User: An arginine stands out on this target's sheet, amid a largely hydrophobic site. The target is a glycoside hydrolase family 97 C-terminal domain-containing protein from Shewanella baltica, possibly just one domain of it.

Target sequence: MKTVPTFVKSVMQQLPTHWDESRFIAGYPGKLAVFARRAGDTWFVTGINGEAEAKTITLDLSFLQTMGGNIEMIVSDGERGFQTHKVVLSAKTEIKLQGNDGFIIRITPKS

Starting binder, an 80-residue helical minibinder: MDDKEEERMLFLFLLFVEILEELEKREDEEFLKELIKEMKKLFKKYWKKLSDKSKSLIEELFEENGHAKEVYEELIKKIQ

Here is the predicted structure of the unmutated complex.
Amino acid sequence: MKTVPTFVKSVMQQLPTHWDESRFIAGYPGKLAVFARRAGDTWFVTGINGEAEAKTITLDLSFLQTMGGNIEMIVSDGERGFQTHKVVLSAKTEIKLQGNDGFIIRITPKS
Amino acid sequence: MDDKEEERMLFLFLLFVEILEELEKREDEEFLKELIKEMKKLFKKYWKKLSDKSKSLIEELFEENGHAKEVYEELIKKIQ
């Protein structure tokens, strides 16, 4: 029996193969790494919590506030598996992460 | 076997590779050197804990999509 789970394949397929821009958002060795990358009009904010404990991180994503549109976050919700839900971006964007887990925020502009 | 944990680990490895791809473009920036070192250490730590089945699924994931394949292959080579 194969296969790579459909959800993970779907995430991989949504990621662009070429990036037009990247920006370092946050990085603390052994704790956290977060980048934002753009392909065309779509931004992807990708991050990993490298610590064993769940925590809430705060990111300055204000440079993306004026995009509007569809802003969806993919994150583990512990025992419930992965969730896709809307998120509000700001200078103090709060993201709840499980230990040793990560997230993707996809920002697709209006129109 | 817990399918949700396997799915979480595959997602995590996708993110490891995506982040390391970006970090290694900036490897000459001193303030990022320690971050790169610790991310690679964490990658190796989790890789060693995976079952052979999980390792095979991760390999399949990156074989089917090549945009981060080189980073993945380099990381695996250094573990072995």

What is the net effect on binding of the binder replacements Leu15Phe/Leu61Trp?

Advisor: A large predicted loss. All structures and outcomes here are computed from models of the interface, not measured. In the binder's first helix, Leu15 lies against the target's Thr46, Ile48 and Gly102 to Ile104; phenylalanine keeps only Thr46 and Ile104 and reaches Met12. In the third helix, Trp61 gives up the target's Val4 and Val8. Either ring may be too bulky.

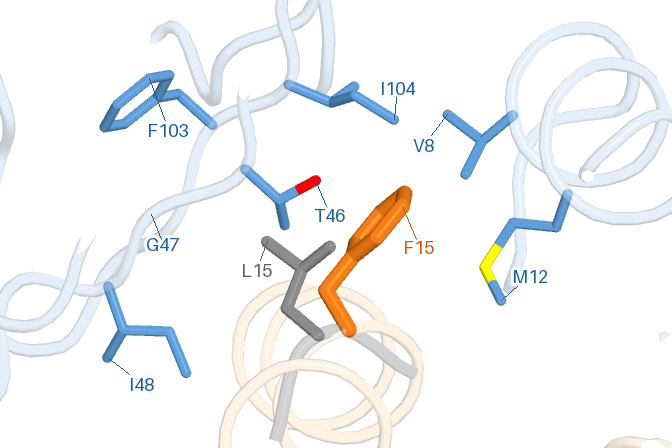
Leu15Phe near the target's Thr46, Ile48 and Ile104, with the old side chain gray, the new one orange and target residues blue. Throughout, dashed lines are the polar contacts of just the one model drawn; only those that persist from model to model count as bonds in the text.

User: Would Arg8Gln/Glu60Val help or hurt?

Advisor: Hurt badly, the prediction says, with no reliable placement of the binder. Arg8 normally touches the target's Ser76 and Asp101 and hydrogen-bonds to Asn100's backbone, while Glu60 rests on the target's Val4. Losing positive charge beside an aspartate could matter.

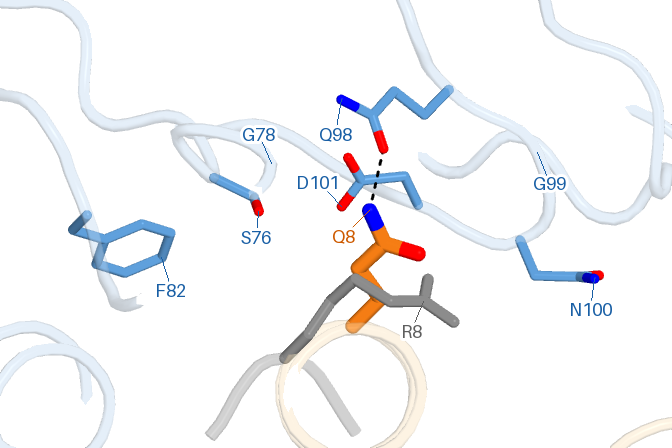
Arg8Gln with the target's Ser76, Asn100 and Asp101.

User: Does Glu18Leu/Glu34Tyr/Glu38Ala favour binding?

Advisor: It disfavours predicted binding, and the binder shifts. Leu18 hydrogen-bonds through its backbone to the target's Arg37, that prominent arginine, but cannot keep glutamate's salt bridge. In the second helix, Tyr34 still meets the target's Pro29, while Ala38 lets go of it.

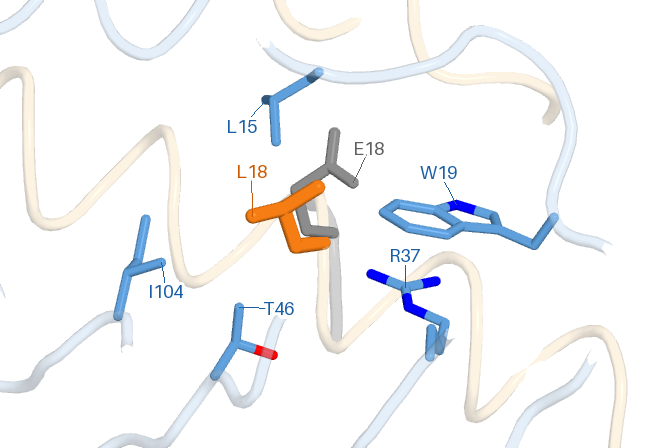
Glu18Leu with the target's Leu15 and Arg37.

User: Is Leu14Phe/Glu18Gln/Glu22Asn likely to strengthen binding?

Advisor: No, it is predicted to weaken it greatly. Both amides still touch the target's Arg37, but the glutamates' salt bridges are gone, suggesting that charge matters here. Phe14 also loses leucine's contact with the target's Val11.

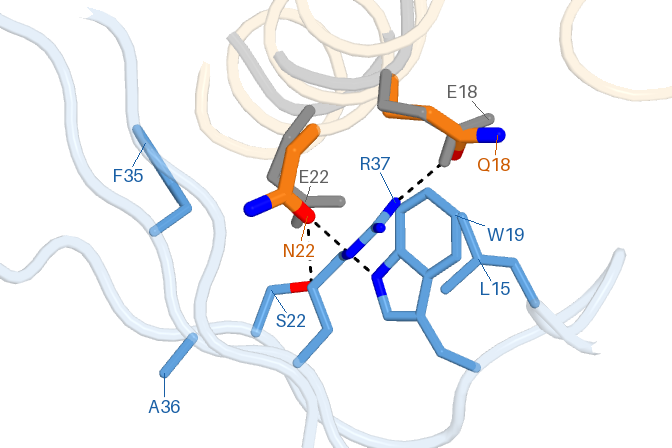
Glu22Asn and Glu18Gln with the target's Ser22, Phe35 and Arg37.

User: If the running best acquires Arg8Lys/Leu32Met/Asn65Tyr, which way does binding move?

Advisor: Probably nowhere, by prediction. Lys8 loses the backbone hydrogen bond but keeps a positive charge beside the target's Asp101. Met32 covers the target's Phe24 as leucine does, and Tyr65, in a loop, adds the target's Lys9 to its Met12 contact.

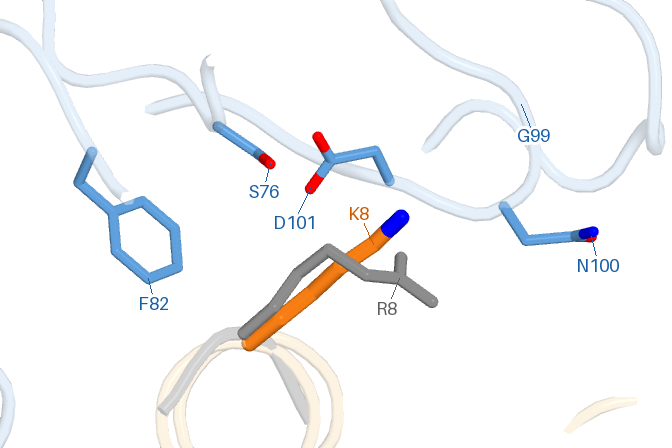
Arg8Lys with the target's Phe82, Asn100 and Asp101.

User: What is the net effect of Phe11Lys/Glu60Gln?

Advisor: A large computed loss, with no trustworthy pose. Phe11 nestles among the target's Val11, Ile74, Phe82, Phe103 and Ile104, where burying a lysine's charge should be costly. Glu60's contact with the target's Val4 may also be disturbed.

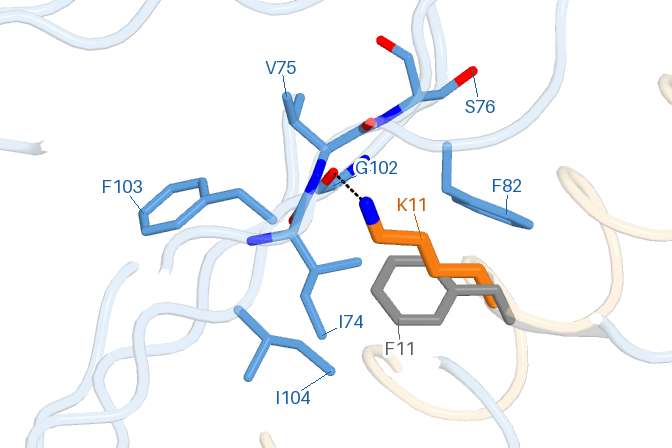
Phe11Lys with the target's Ile74, Phe82, Phe103 and Ile104.

User: Would Leu42Gln/Glu60Gln help or hurt?

Advisor: Neither, really, in the model. Gln42 swaps packing on the target's Gly50 for a hydrogen bond to its backbone, and Gln60 merely grazes the target's Val4 and its neighbours. Since Glu60Gln is tolerated here, Phe11Lys probably explains the previous loss.

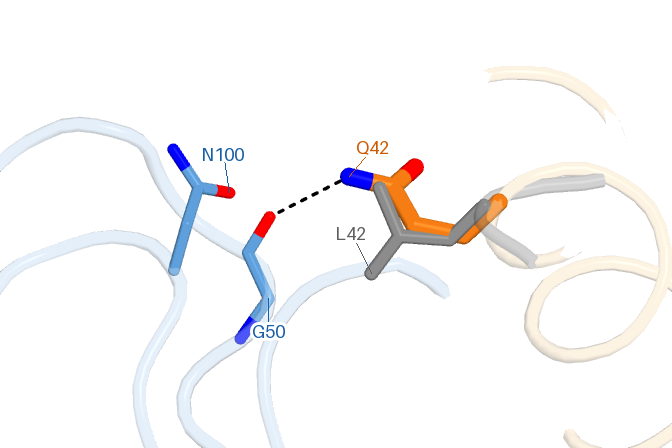
Leu42Gln with the target's Gly50 and Asn100.

User: Does Glu7Leu/Glu21Tyr/Glu34Phe favour or disfavour binding?

Advisor: It strongly disfavours predicted binding, and no dependable pose emerges. Glu7 ordinarily lies on the target's Pro5, Val8 and Phe82, Glu21 pairs with its Arg37, and Glu34 touches its Pro29. Removing that salt bridge is one possible cause.

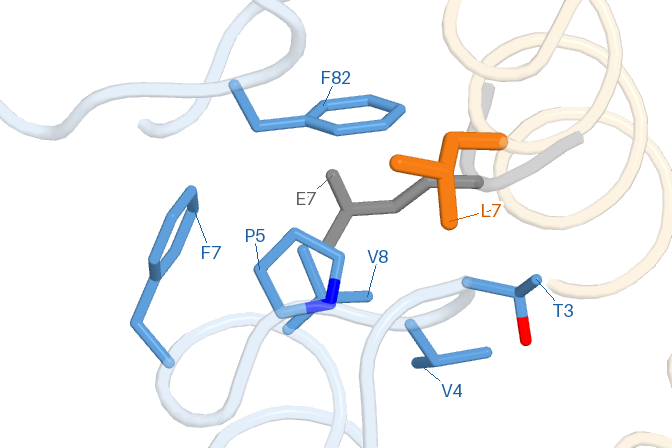
Glu7Leu with the target's Pro5, Val8 and Phe82.

User: Is Leu10Phe/Phe31Lys likely to strengthen binding?

Advisor: No, much weaker binding is expected. Phe10 keeps leucine's partners, the target's Pro5 and Val8, though nearby binder contacts slip. Lys31 abandons the target's Phe24, so crowding at one position or lost aromatic packing at the other could be responsible.

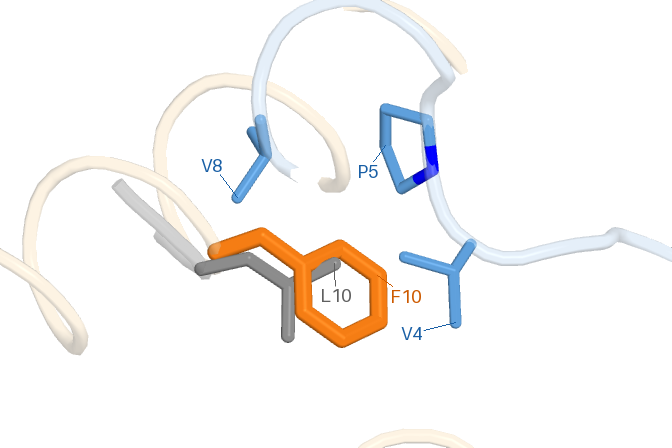
Leu10Phe with the target's Val4, Pro5 and Val8.

User: Which way would Glu7Gly/Leu15Phe/His67Glu move binding?

Advisor: Far downward, by prediction, leaving the pose uncertain. Glycine removes the side chain lying on the target's Pro5 and may loosen the helix, Phe15 again puts a ring against the sheet, and position 67 loses the histidine that touches the target's Thr17.

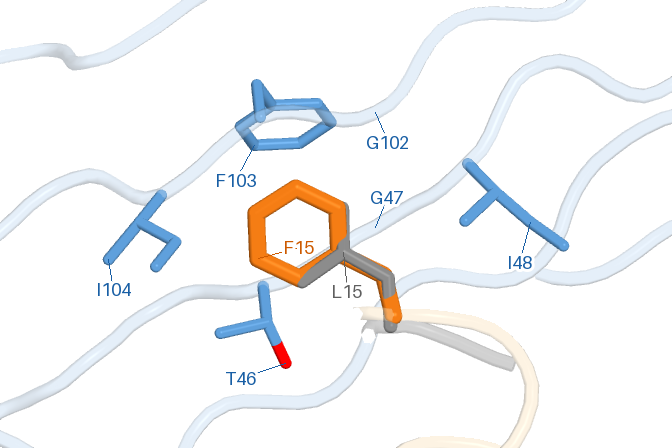
Leu15Phe with the target's Thr46, Ile48, Phe103 and Ile104.

User: What is the net effect of Lys4Leu/Ile19Phe/Met39Leu?

Advisor: A large modelled loss. Leu4 cannot make lysine's hydrogen bond to the backbone of the target's Glu79, and Leu39 leaves the target's Ala33 and Ile48. Phe19 spreads onto the target's Phe35 while the binder's Leu23 and Arg26 lose it, so the ring may push its neighbours away.

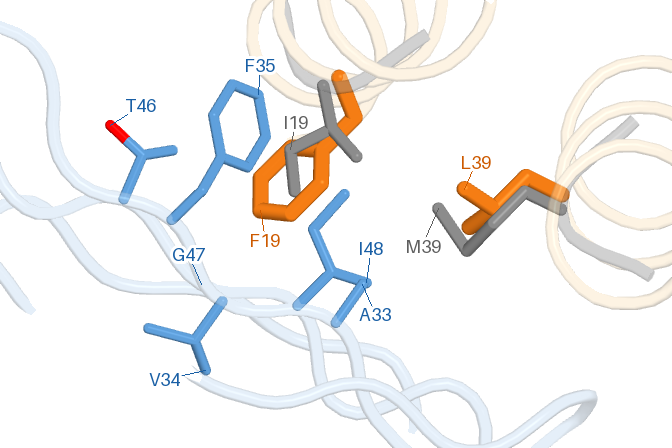
Ile19Phe and Met39Leu with the target's Ala33, Phe35 and Ile48.

User: Would Leu12Val/Lys53Asp help or hurt?

Advisor: Help, according to the prediction, and this variant becomes the running best. Leu12 touches the target's Ile48, Asn100 and Asp101, whereas valine keeps only Asp101. Position 53 has no lasting contact either way. The binder's Arg8 gains a hydrogen bond to the target's Gly99 backbone, but weaker variants do too, so the contacts leave the gain unexplained.

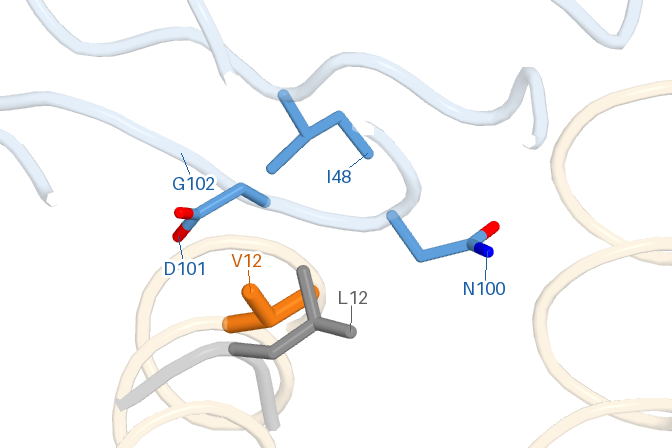
Leu12Val with the target's Ile48, Asn100 and Asp101.

User: Does Arg8Lys/Glu18Leu/Glu30Lys favour binding?

Advisor: It disfavours it in the model. Lys8 preserves arginine's contacts, and position 30 stays off the target. Leu18 again forfeits the salt bridge to the target's Arg37, the likeliest cause.

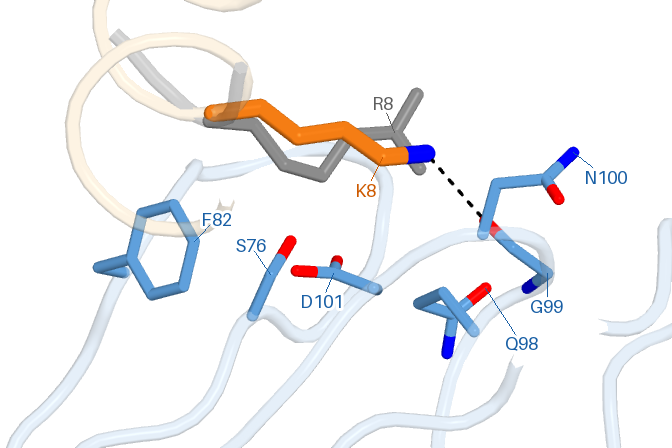
Arg8Lys with the target's Phe82, Gly99 and Asp101.

User: Is Glu30Lys/Asn65Phe likely to strengthen binding?

Advisor: No, it is predicted to weaken it. Phe65 extends from the target's Met12 to Lys9 and Gln13, and Lys30 stays clear of the interface. Tyrosine at 65 is tolerated in an earlier variant, so bulk alone hardly explains this; Glu30Lys, shared with the previous variant, may contribute.

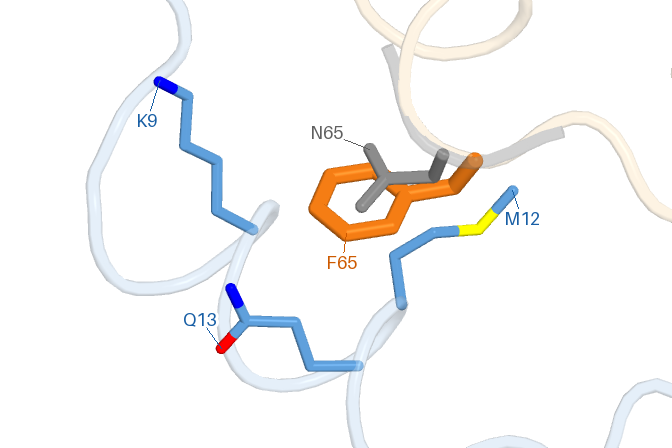
Asn65Phe with the target's Lys9, Met12 and Gln13.

User: If the running best acquires Asp3Glu/Leu15Val/Lys77Arg, where does binding go?

Advisor: Upward, by prediction, and all three are carried forward. Val15 keeps the target's Ile104 and trades Gly102 and Phe103 for Gly47 and Ile48, while the binder's Glu64 gains a hydrogen bond to the target's Gln13. Positions 3 and 77 make no stable contact. A smaller side chain may seat the helix better, consistent with both Phe15 variants, though it is not tested alone.

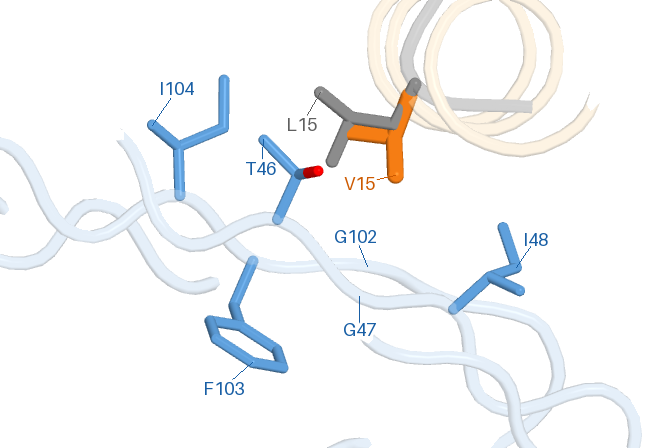
Leu15Val with the target's Gly47, Ile48 and Ile104.

User: What is the net effect of Lys4Ala/Met39Gln?

Advisor: A predicted loss. Ala4 cannot hydrogen-bond to the backbone of the target's Glu79, and polar Gln39 keeps the target's Ala33 but loses Gly30. The same two positions change in an earlier, weaker variant, so their effects remain entangled.

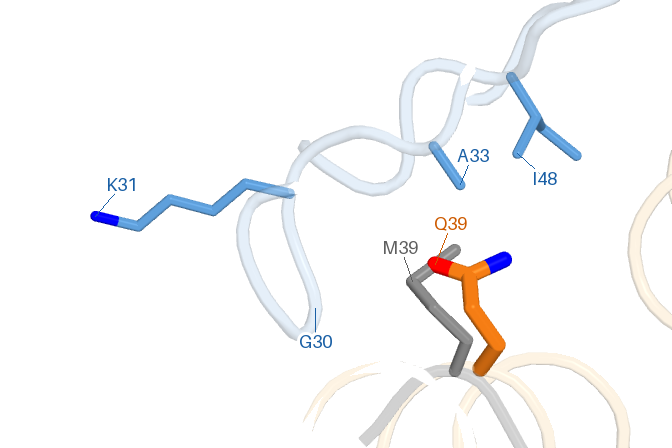
Met39Gln with the target's Gly30 and Ala33.

User: Would Glu7Asp/Glu64Gln/Asn65Lys help or hurt?

Advisor: Hurt greatly in the model, and the binder moves. The shorter Asp7 keeps the target's Phe82 but loses Pro5 and Phe7. Gln64 drops the hydrogen bond to the target's Gln13, and Lys65 drops those to the backbone of its Met12 and Leu15. Both ends of the target's helix seem less well held.

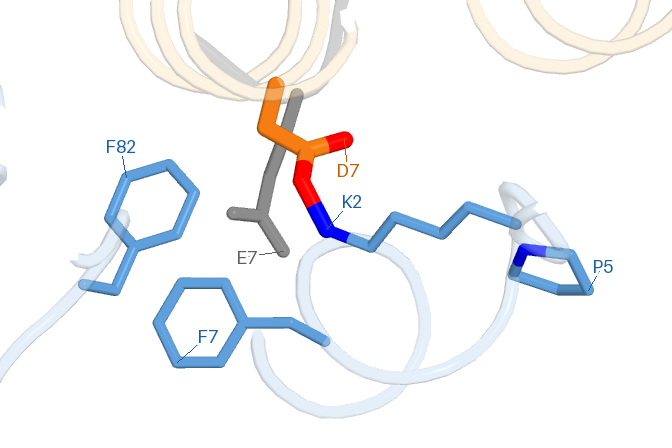
Glu7Asp with the target's Pro5, Phe7 and Phe82.

User: Does Glu6Val/Glu38Asp favour or disfavour binding?

Advisor: It strongly disfavours predicted binding. Val6 touches the target's Pro5 but sacrifices a salt bridge with its Lys2. Asp38 keeps the target's Pro29 and adds a hydrogen bond to Gly30's backbone, so the lost charge pair is the more apparent suspect.

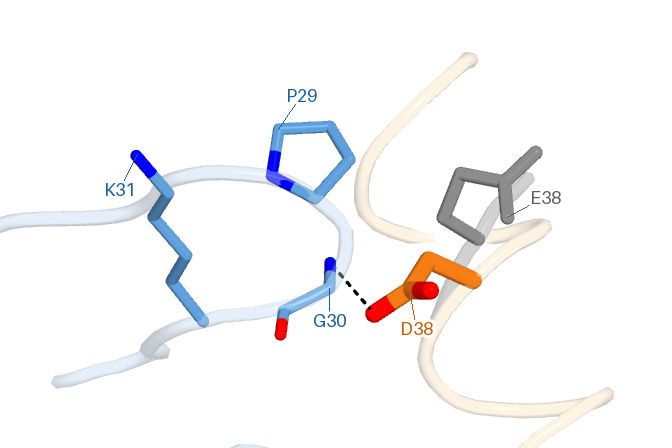
Glu38Asp with the target's Pro29 and Gly30.

User: Which design is best overall?

Advisor: The one carrying Asp3Glu/Leu12Val/Leu15Val/Lys53Asp/Lys77Arg, with a confidently modelled interface and far better predicted binding than the start.

Its sequence: MDEKEEERMLFVFLVFVEILEELEKREDEEFLKELIKEMKKLFKKYWKKLSDDSKSLIEELFEENGHAKEVYEELIRKIQ

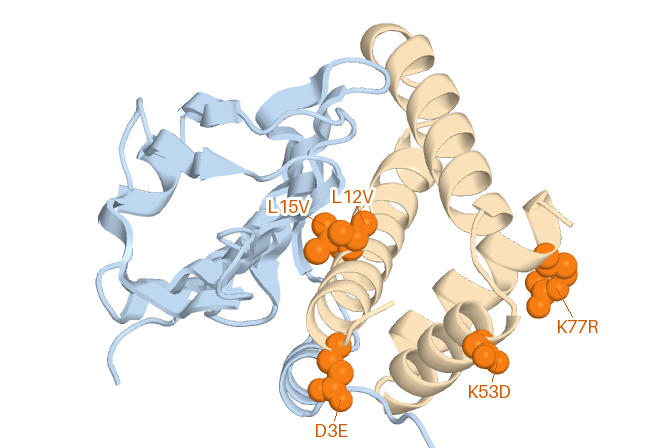
The final complex, with the target pale blue, the binder pale orange and side chains that differ from the start as orange spheres.

User: What does this target want from a binder?

Advisor: The predictions favour a first helix with Phe11 in the hydrophobic patch around the target's Phe82 and Ile104, compact valines at 12 and 15, and Ile19 against the sheet. They favour glutamates at 18, 21 and 22 around the target's Arg37, Glu6 beside its Lys2, Glu7 over its Pro5, and a positive residue at 8 near its Asp101. On the flanks, the binder's Phe31 and Leu35 cover the target's Phe24, while Leu61, Glu64 and Asn65 hold the target's helix around Met12.

Since every variant combines replacements, the cautions are inferences: avoid charge at 11, larger rings at 10, 14, 15, 19 and 61, and removing the acids that face the target's basic residues. More contact is not itself favoured, as both improving variants shrink an interface side chain.